A leucine on a helix of the target, a bacterial HTH LytTR-type domain-containing protein, offers a hydrophobic knob among many polar and charged residues. The binder facing it is a nanobody.

Target sequence: MRYINTDKILAAQLTTPAENPLVGDDTRLIDVWFDGSAVRKQLFKKVHKTEQEAMAQELEQRGFIRSGNLLINPKAVLFAEMEHEIVGGLVTIGYQDNGKPVELKMETQAFKALCERLAKQEG

Starting nanobody: QLQLVESGGGLVQAGGSLRLSCTASGSADLMGWFRQGPGKEREFVAVINGDDDSTYYVDSVKGRFTISRDNAKNTLYLQMNSLKSEDTAVYYCAASRYRNFKYDVYWGKGTRVTVSS

Predicted complex (target, then binder):
Amino acid sequence: MRYINTDKILAAQLTTPAENPLVGDDTRLIDVWFDGSAVRKQLFKKVHKTEQEAMAQELEQRGFIRSGNLLINPKAVLFAEMEHEIVGGLVTIGYQDNGKPVELKMETQAFKALCERLAKQEG
Amino acid sequence: QLQLVESGGGLVQAGGSLRLSCTASGSADLMGWFRQGPGKEREFVAVINGDDDSTYYVDSVKGRFTISRDNAKNTLYLQMNSLKSEDTAVYYCAASRYRNFKYDVYWGKGTRVTVSS
Repeated sequence: MRYINTDKILAAQLTTPAENPLVGDDTRLIDVWFDGSAVRKQLFKKVHKTEQEAMAQELEQRGFIRSGNLLINPKAVLFAEMEHEIVGGLVTIGYQDNGKPVELKMETQAFKALCERLAKQEG
Repeated sequence: QLQLVESGGGLVQAGGSLRLSCTASGSADLMGWFRQGPGKEREFVAVINGDDDSTYYVDSVKGRFTISRDNAKNTLYLQMNSLKSEDTAVYYCAASRYRNFKYDVYWGKGTRVTVSS
């Protein structure tokens, strides 16, 4: 089992059987971004389901914005751009190694909530 | 594009054994087996993690089926022992790759397993 330092997380992707049927009913995947790199929590036995739920709850309590299976730290956002009012927008966070920004899609309601949070951080 | 080709299906008596193979055209983050019995929805059977070879099985096959892989041949196996009539199904190889912040899932065409009484 791999331990994750949640203080360093910029964003997380929480995968269930709905997104990937190979995950199985009792297991989950957690992929996390730290300082522009991605770390995937390994698929393990039955402990994964409740562990993923506990991590999601912790991150949301710390102010992460959830969009589907993504959790994004507003403080990690470099910029945000609305693509379509019904579909949602793009959010750019730090860089992966080799210099490319990490671009994530957020659905419309989560994207608007993120933008409101970013605007209030300036005020 | 990841291609998956299953083989090893056939007719076997209850209590017997069969080994399924799935050859992949490249590597994947997860590989596994699903099956679809007559009149049923496709169901998960087993998965192996490409990073550490950890495995997970549906309860109905635990202790009877073993998933494994041969990295040198890009081949996934399902050893099926103590077969029962309810194991009769088309068995599908599946794989997933993490790309562009999502998992893509690929399916083989399936191989038929018939377990006779």

With each chain numbered sequentially, that leucine is target L22, surrounded at the start by binder L30, F34, V47 and A94. All structures and binding outcomes here are computed, not measured. Each design modifies the current lead, initially the starting nanobody.

Q: What does V47L do at the edge of the binder's CDR2?

A: It is predicted to impair binding. Valine rests against target L22, whereas leucine yields no reliable model of the complex. Its extra carbon may crowd the knob.

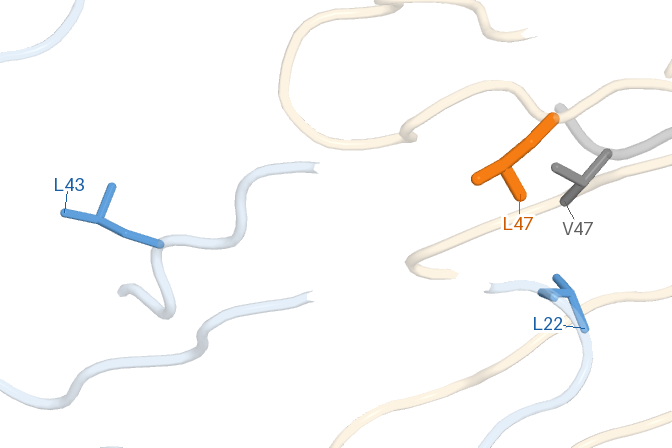
V47L, with the old side chain gray, the new one orange, and target L22 and L43 blue. Only one of the repeated predictions is pictured each time, with dashes for its possible hydrogen bonds; the discussion ignores those that don't recur across predictions.

Q: How does L30Q fare in CDR1?

A: Predicted binding is severely impaired. The original leucine touches target L22, and with glutamine the binder cannot be placed confidently. Losing hydrophobic contact may be costly in this setting.

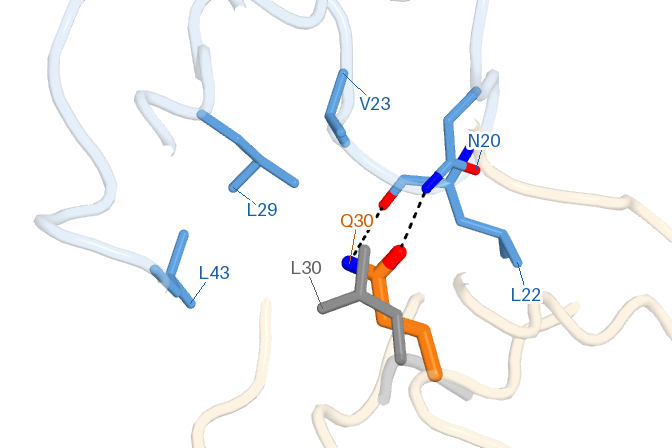
L30Q beside target N20, L22 and V23.

Q: What about N49D in CDR2?

A: Predicted binding is essentially unchanged, and the current lead stays. Asparagine's hydrogen bond to target Q42 disappears, as does binder Y56's to target D26, while aspartate only grazes target K46. Neither bond seems essential.

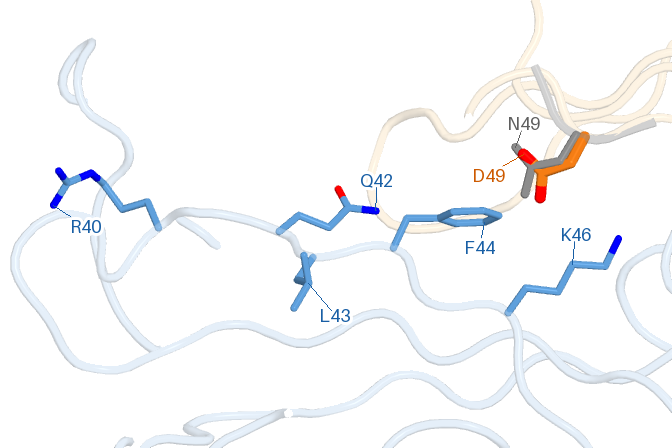
N49D near target Q42 and K46.

Q: What follows from S96N in CDR3?

A: This replacement is predicted to impair binding greatly. Serine hydrogen-bonds to target N20, but asparagine gives no dependable pose. Both are polar, so size may be the difficulty.

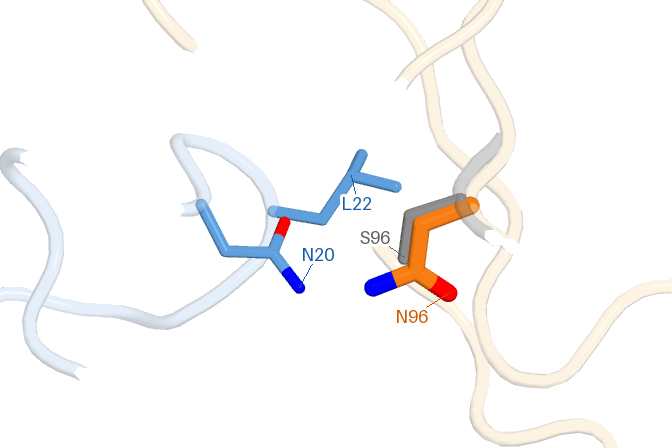
S96N with target N20 and L22.

Q: And Y56R, at the far end of CDR2?

A: Modelled binding is sharply impaired. Tyrosine lies against target D26, T27 and K46 and hydrogen-bonds to D26. Arginine produces no convincing complex, perhaps because it removes the ring and puts positive charge near that lysine.

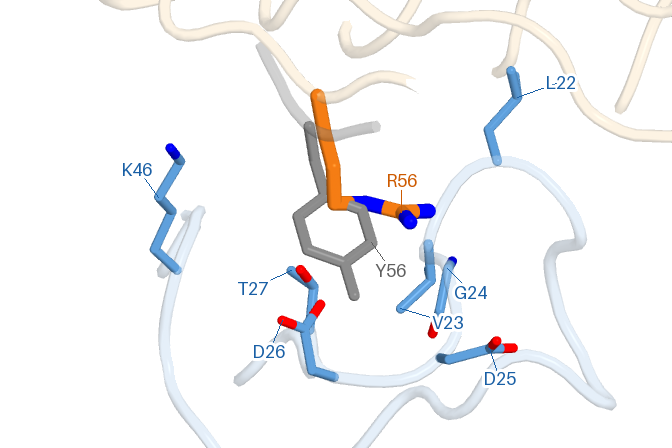
Y56R alongside target D26, T27 and K46.

Q: What happens with L30Q+N49W?

A: The pair is predicted to improve binding and becomes the current lead. Binder Q30 retains contact with target L22 and adds a hydrogen bond to N20. Binder W49 exchanges the bond to target Q42 for packing against L29 and K46, while binder Y56 loses its bond to target D26 and its contact with T27. Since L30Q alone fared badly, the broad ring may help establish a pose that suits glutamine.

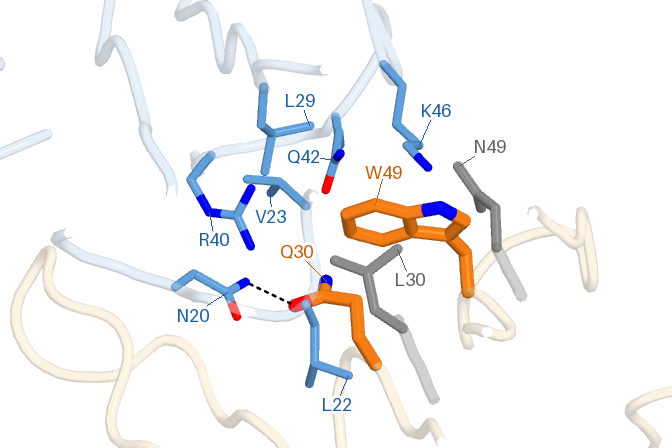
L30Q+N49W among target N20, L22, L29 and K46.

Q: What does Y103H do in CDR3?

A: Predicted binding stays level, so tyrosine remains. Histidine gives up target L29 and a hydrogen bond to D31, but bonds to T15 and N20, which both rings touch. Binder Y98 and F101 also lose packing against target Q13 and L104, respectively. Gains and losses may cancel.

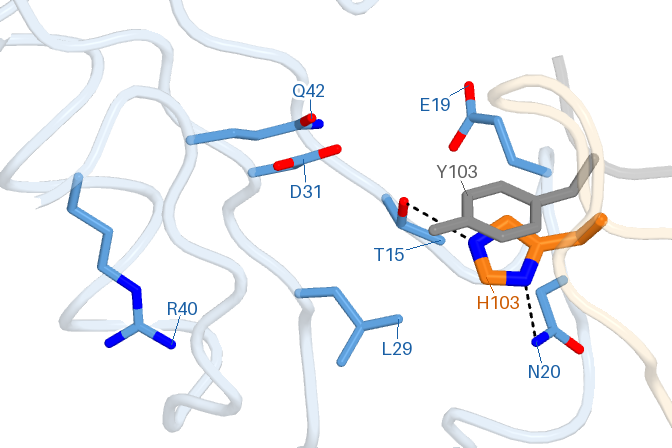
Y103H facing target T15, N20, L29 and D31.

Q: How does W49F+S96W compare with the current lead?

A: It is predicted to impair binding heavily. Previously, binder W49 met target L29 and K46, and binder S96 skimmed target N20 and L22. Now no trustworthy pose emerges. Bulk at 96 is a suspect, but neither replacement is tested alone.

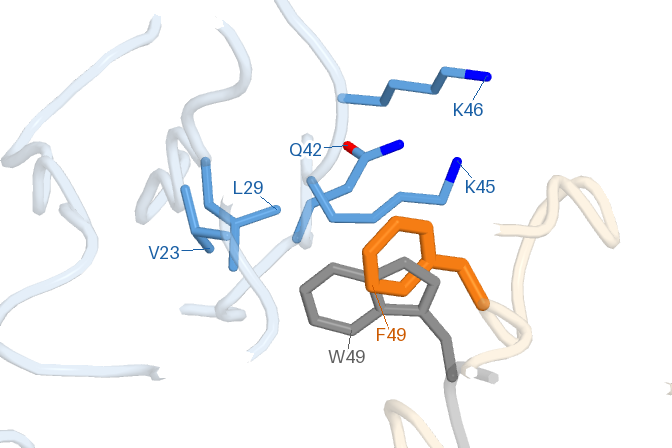
W49F near target L29, K45 and K46.

Q: What comes of S96N+Y98T, both in CDR3?

A: Computed binding is badly impaired, with no reliable placement. The design alters the lightly contacting serine and removes a tyrosine that touches and hydrogen-bonds to target Q13. Because S96N was already damaging alone, threonine's share is unknown.

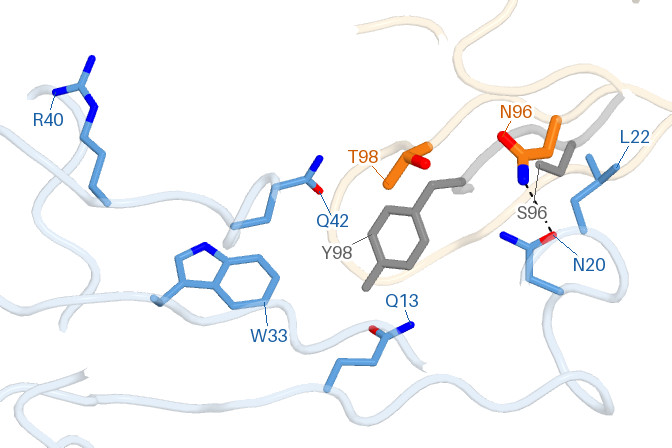
S96N+Y98T with target Q13, N20 and L22.

Q: And S96Q by itself?

A: It too is predicted to impair binding severely. Serine's light contact with target N20 and L22 gives way to an uncertain pose. Every larger residue tried here accompanies a steep decline, suggesting a cramped space.

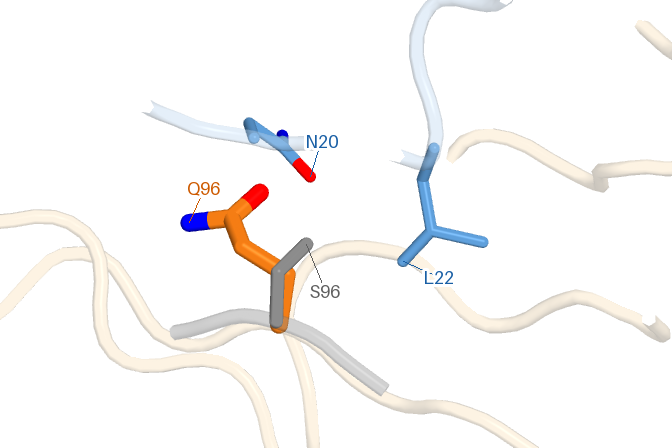
S96Q laid onto the earlier design's pose, beside target N20 and L22.

Q: What is the effect of Y103F?

A: Modelled binding hardly moves, and the current lead stands. Phenylalanine keeps the packing against target T15, N20 and L29 without the hydrogen bond to D31, so the hydroxyl appears dispensable. Binder Y98 and F101 lose the same packing as with histidine.

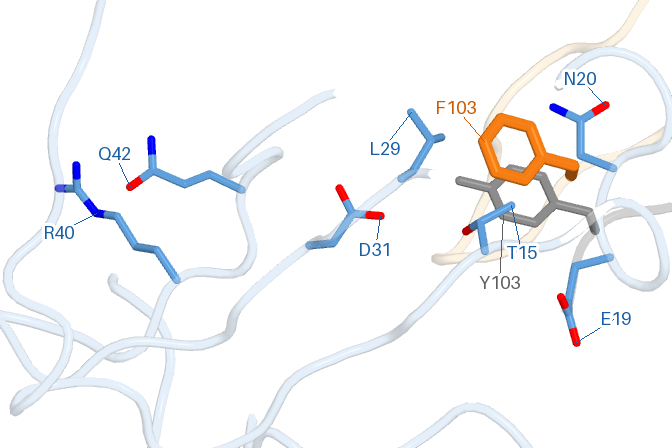
Y103F facing target T15, N20, L29 and D31.

Q: How does F101N fare in CDR3?

A: It is predicted to improve binding and is carried forward. The ring's contacts with target W33, E103 and L104 go, while the backbone bond to Q13 stays. Asparagine touches target L70 and hydrogen-bonds to the K105 backbone, which phenylalanine's side chain cannot do.

Elsewhere, binder D29 gains a salt bridge to target R40, binder Q30 bonds to target Q42, and binder W49 shifts from target K46 to Q42. The benefit may therefore be spread across the interface.

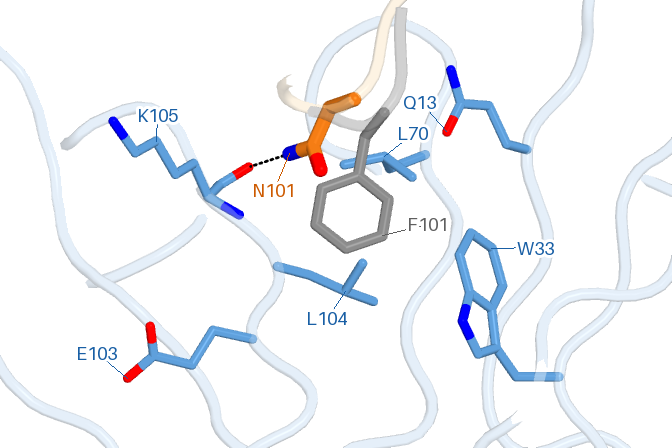
F101N among target Q13, W33, L70 and K105.

Q: What about Y98L?

A: Predicted binding improves, making this the current lead. Tyrosine touched target Q13, W33 and R40 and bonded to Q13, whereas leucine settles against target D31 and K41. Binder N100 gains a hydrogen bond to the target E103 backbone, although the newly acquired links to target R40 and Q42 vanish. The smaller side chain may let the loop sit more comfortably.

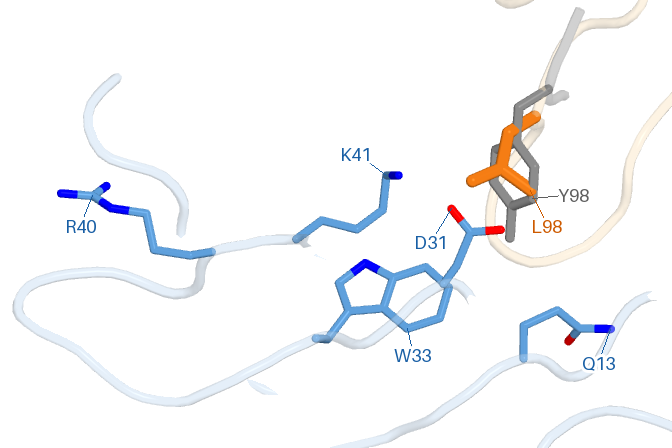
Y98L with target Q13, D31, W33 and K41.

Q: What does S54H do in CDR2?

A: It is predicted to impair binding substantially. Serine hydrogen-bonds to target K45, while histidine merely brushes K46. Target K45 also loses its salt bridges with binder D51 and D52 and its packing with binder W49. A new bridge from binder D52 to target K46 apparently cannot replace that network.

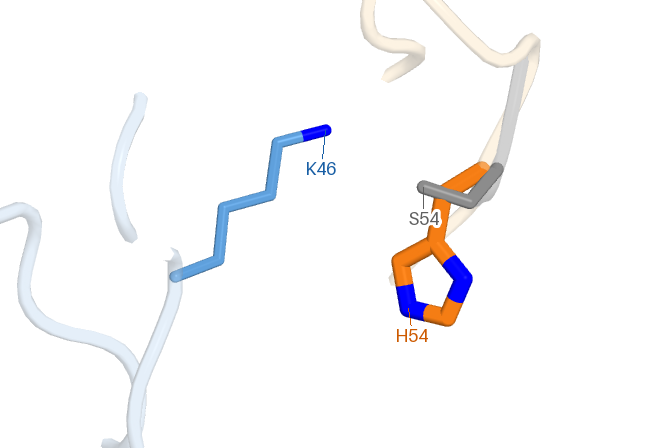
S54H near target K46, with the old binder laid onto the new pose.

Q: What happens with W49D+N101F?

A: Expected binding is strongly impaired. Tryptophan covered target V23, L29, L43 and K45, but aspartate holds no lasting contact. Phenylalanine at 101 keeps target L70 and L104 and adds W33 and V102, yet forfeits the K105 backbone bond. Binder L98 also loses target K41, and binder N100 its bond to target E103, despite gains elsewhere. Either replacement could contribute to the decline.

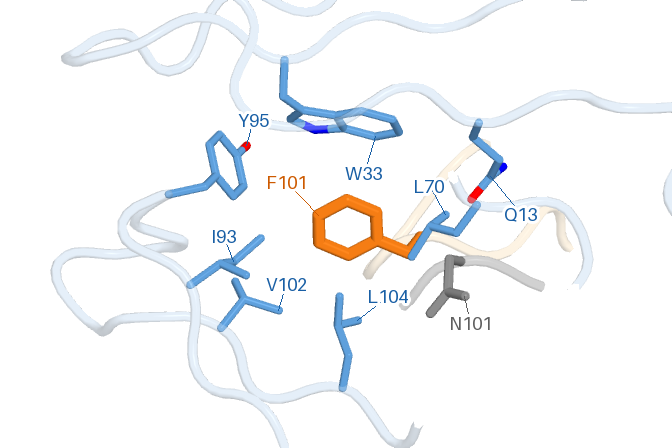
N101F among target W33, L70, V102 and L104.

Q: How does W49Y fare?

A: It is predicted to improve binding and is kept. Tyrosine retains target K45, trades V23, L29 and L43 for K46, and is accompanied by renewed contact between binder Y56 and target T27. Rings can lie well along lysine's hydrocarbon stem, but these contacts do not clearly explain the gain.

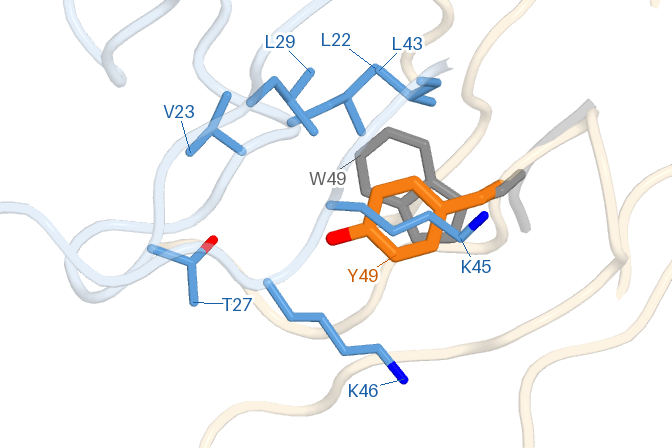
W49Y beside target L29, L43, K45 and K46.

The best design overall carries L30Q+N49Y+Y98L+F101N and is predicted to bind far better than the starting nanobody.

Final sequence: QLQLVESGGGLVQAGGSLRLSCTASGSADQMGWFRQGPGKEREFVAVIYGDDDSTYYVDSVKGRFTISRDNAKNTLYLQMNSLKSEDTAVYYCAASRLRNNKYDVYWGKGTRVTVSS

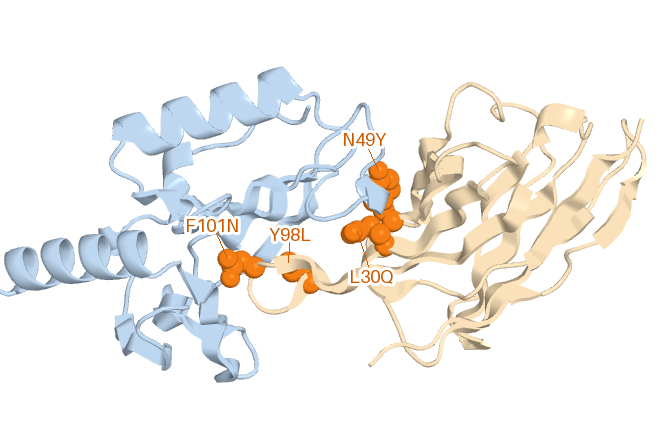
The final complex, with the target pale blue, the binder pale orange and the side chains that differ from the start as orange spheres.

The predictions favor a hydrophobic cradle for target P21 and L22, built from binder F34, V47, A94, V105 and W107. Beside it, a small serine at binder position 96 bonds to target N20. Binder Q30 does too, though it is favored only alongside an aromatic residue at 49.

In CDR2, the models prefer Y49 against target K45 and K46, acidic binder D51 and D52 paired with target K45, and tyrosine retained at 56. In CDR3, they prefer leucine at 98, asparagines at 100 and 101 to bond with the target's backbone, and a ring at 103, where tyrosine, phenylalanine and histidine perform alike. They disfavor enlarging binder V47 or S96, placing histidine at 54 or arginine at 56, and introducing L30Q alone.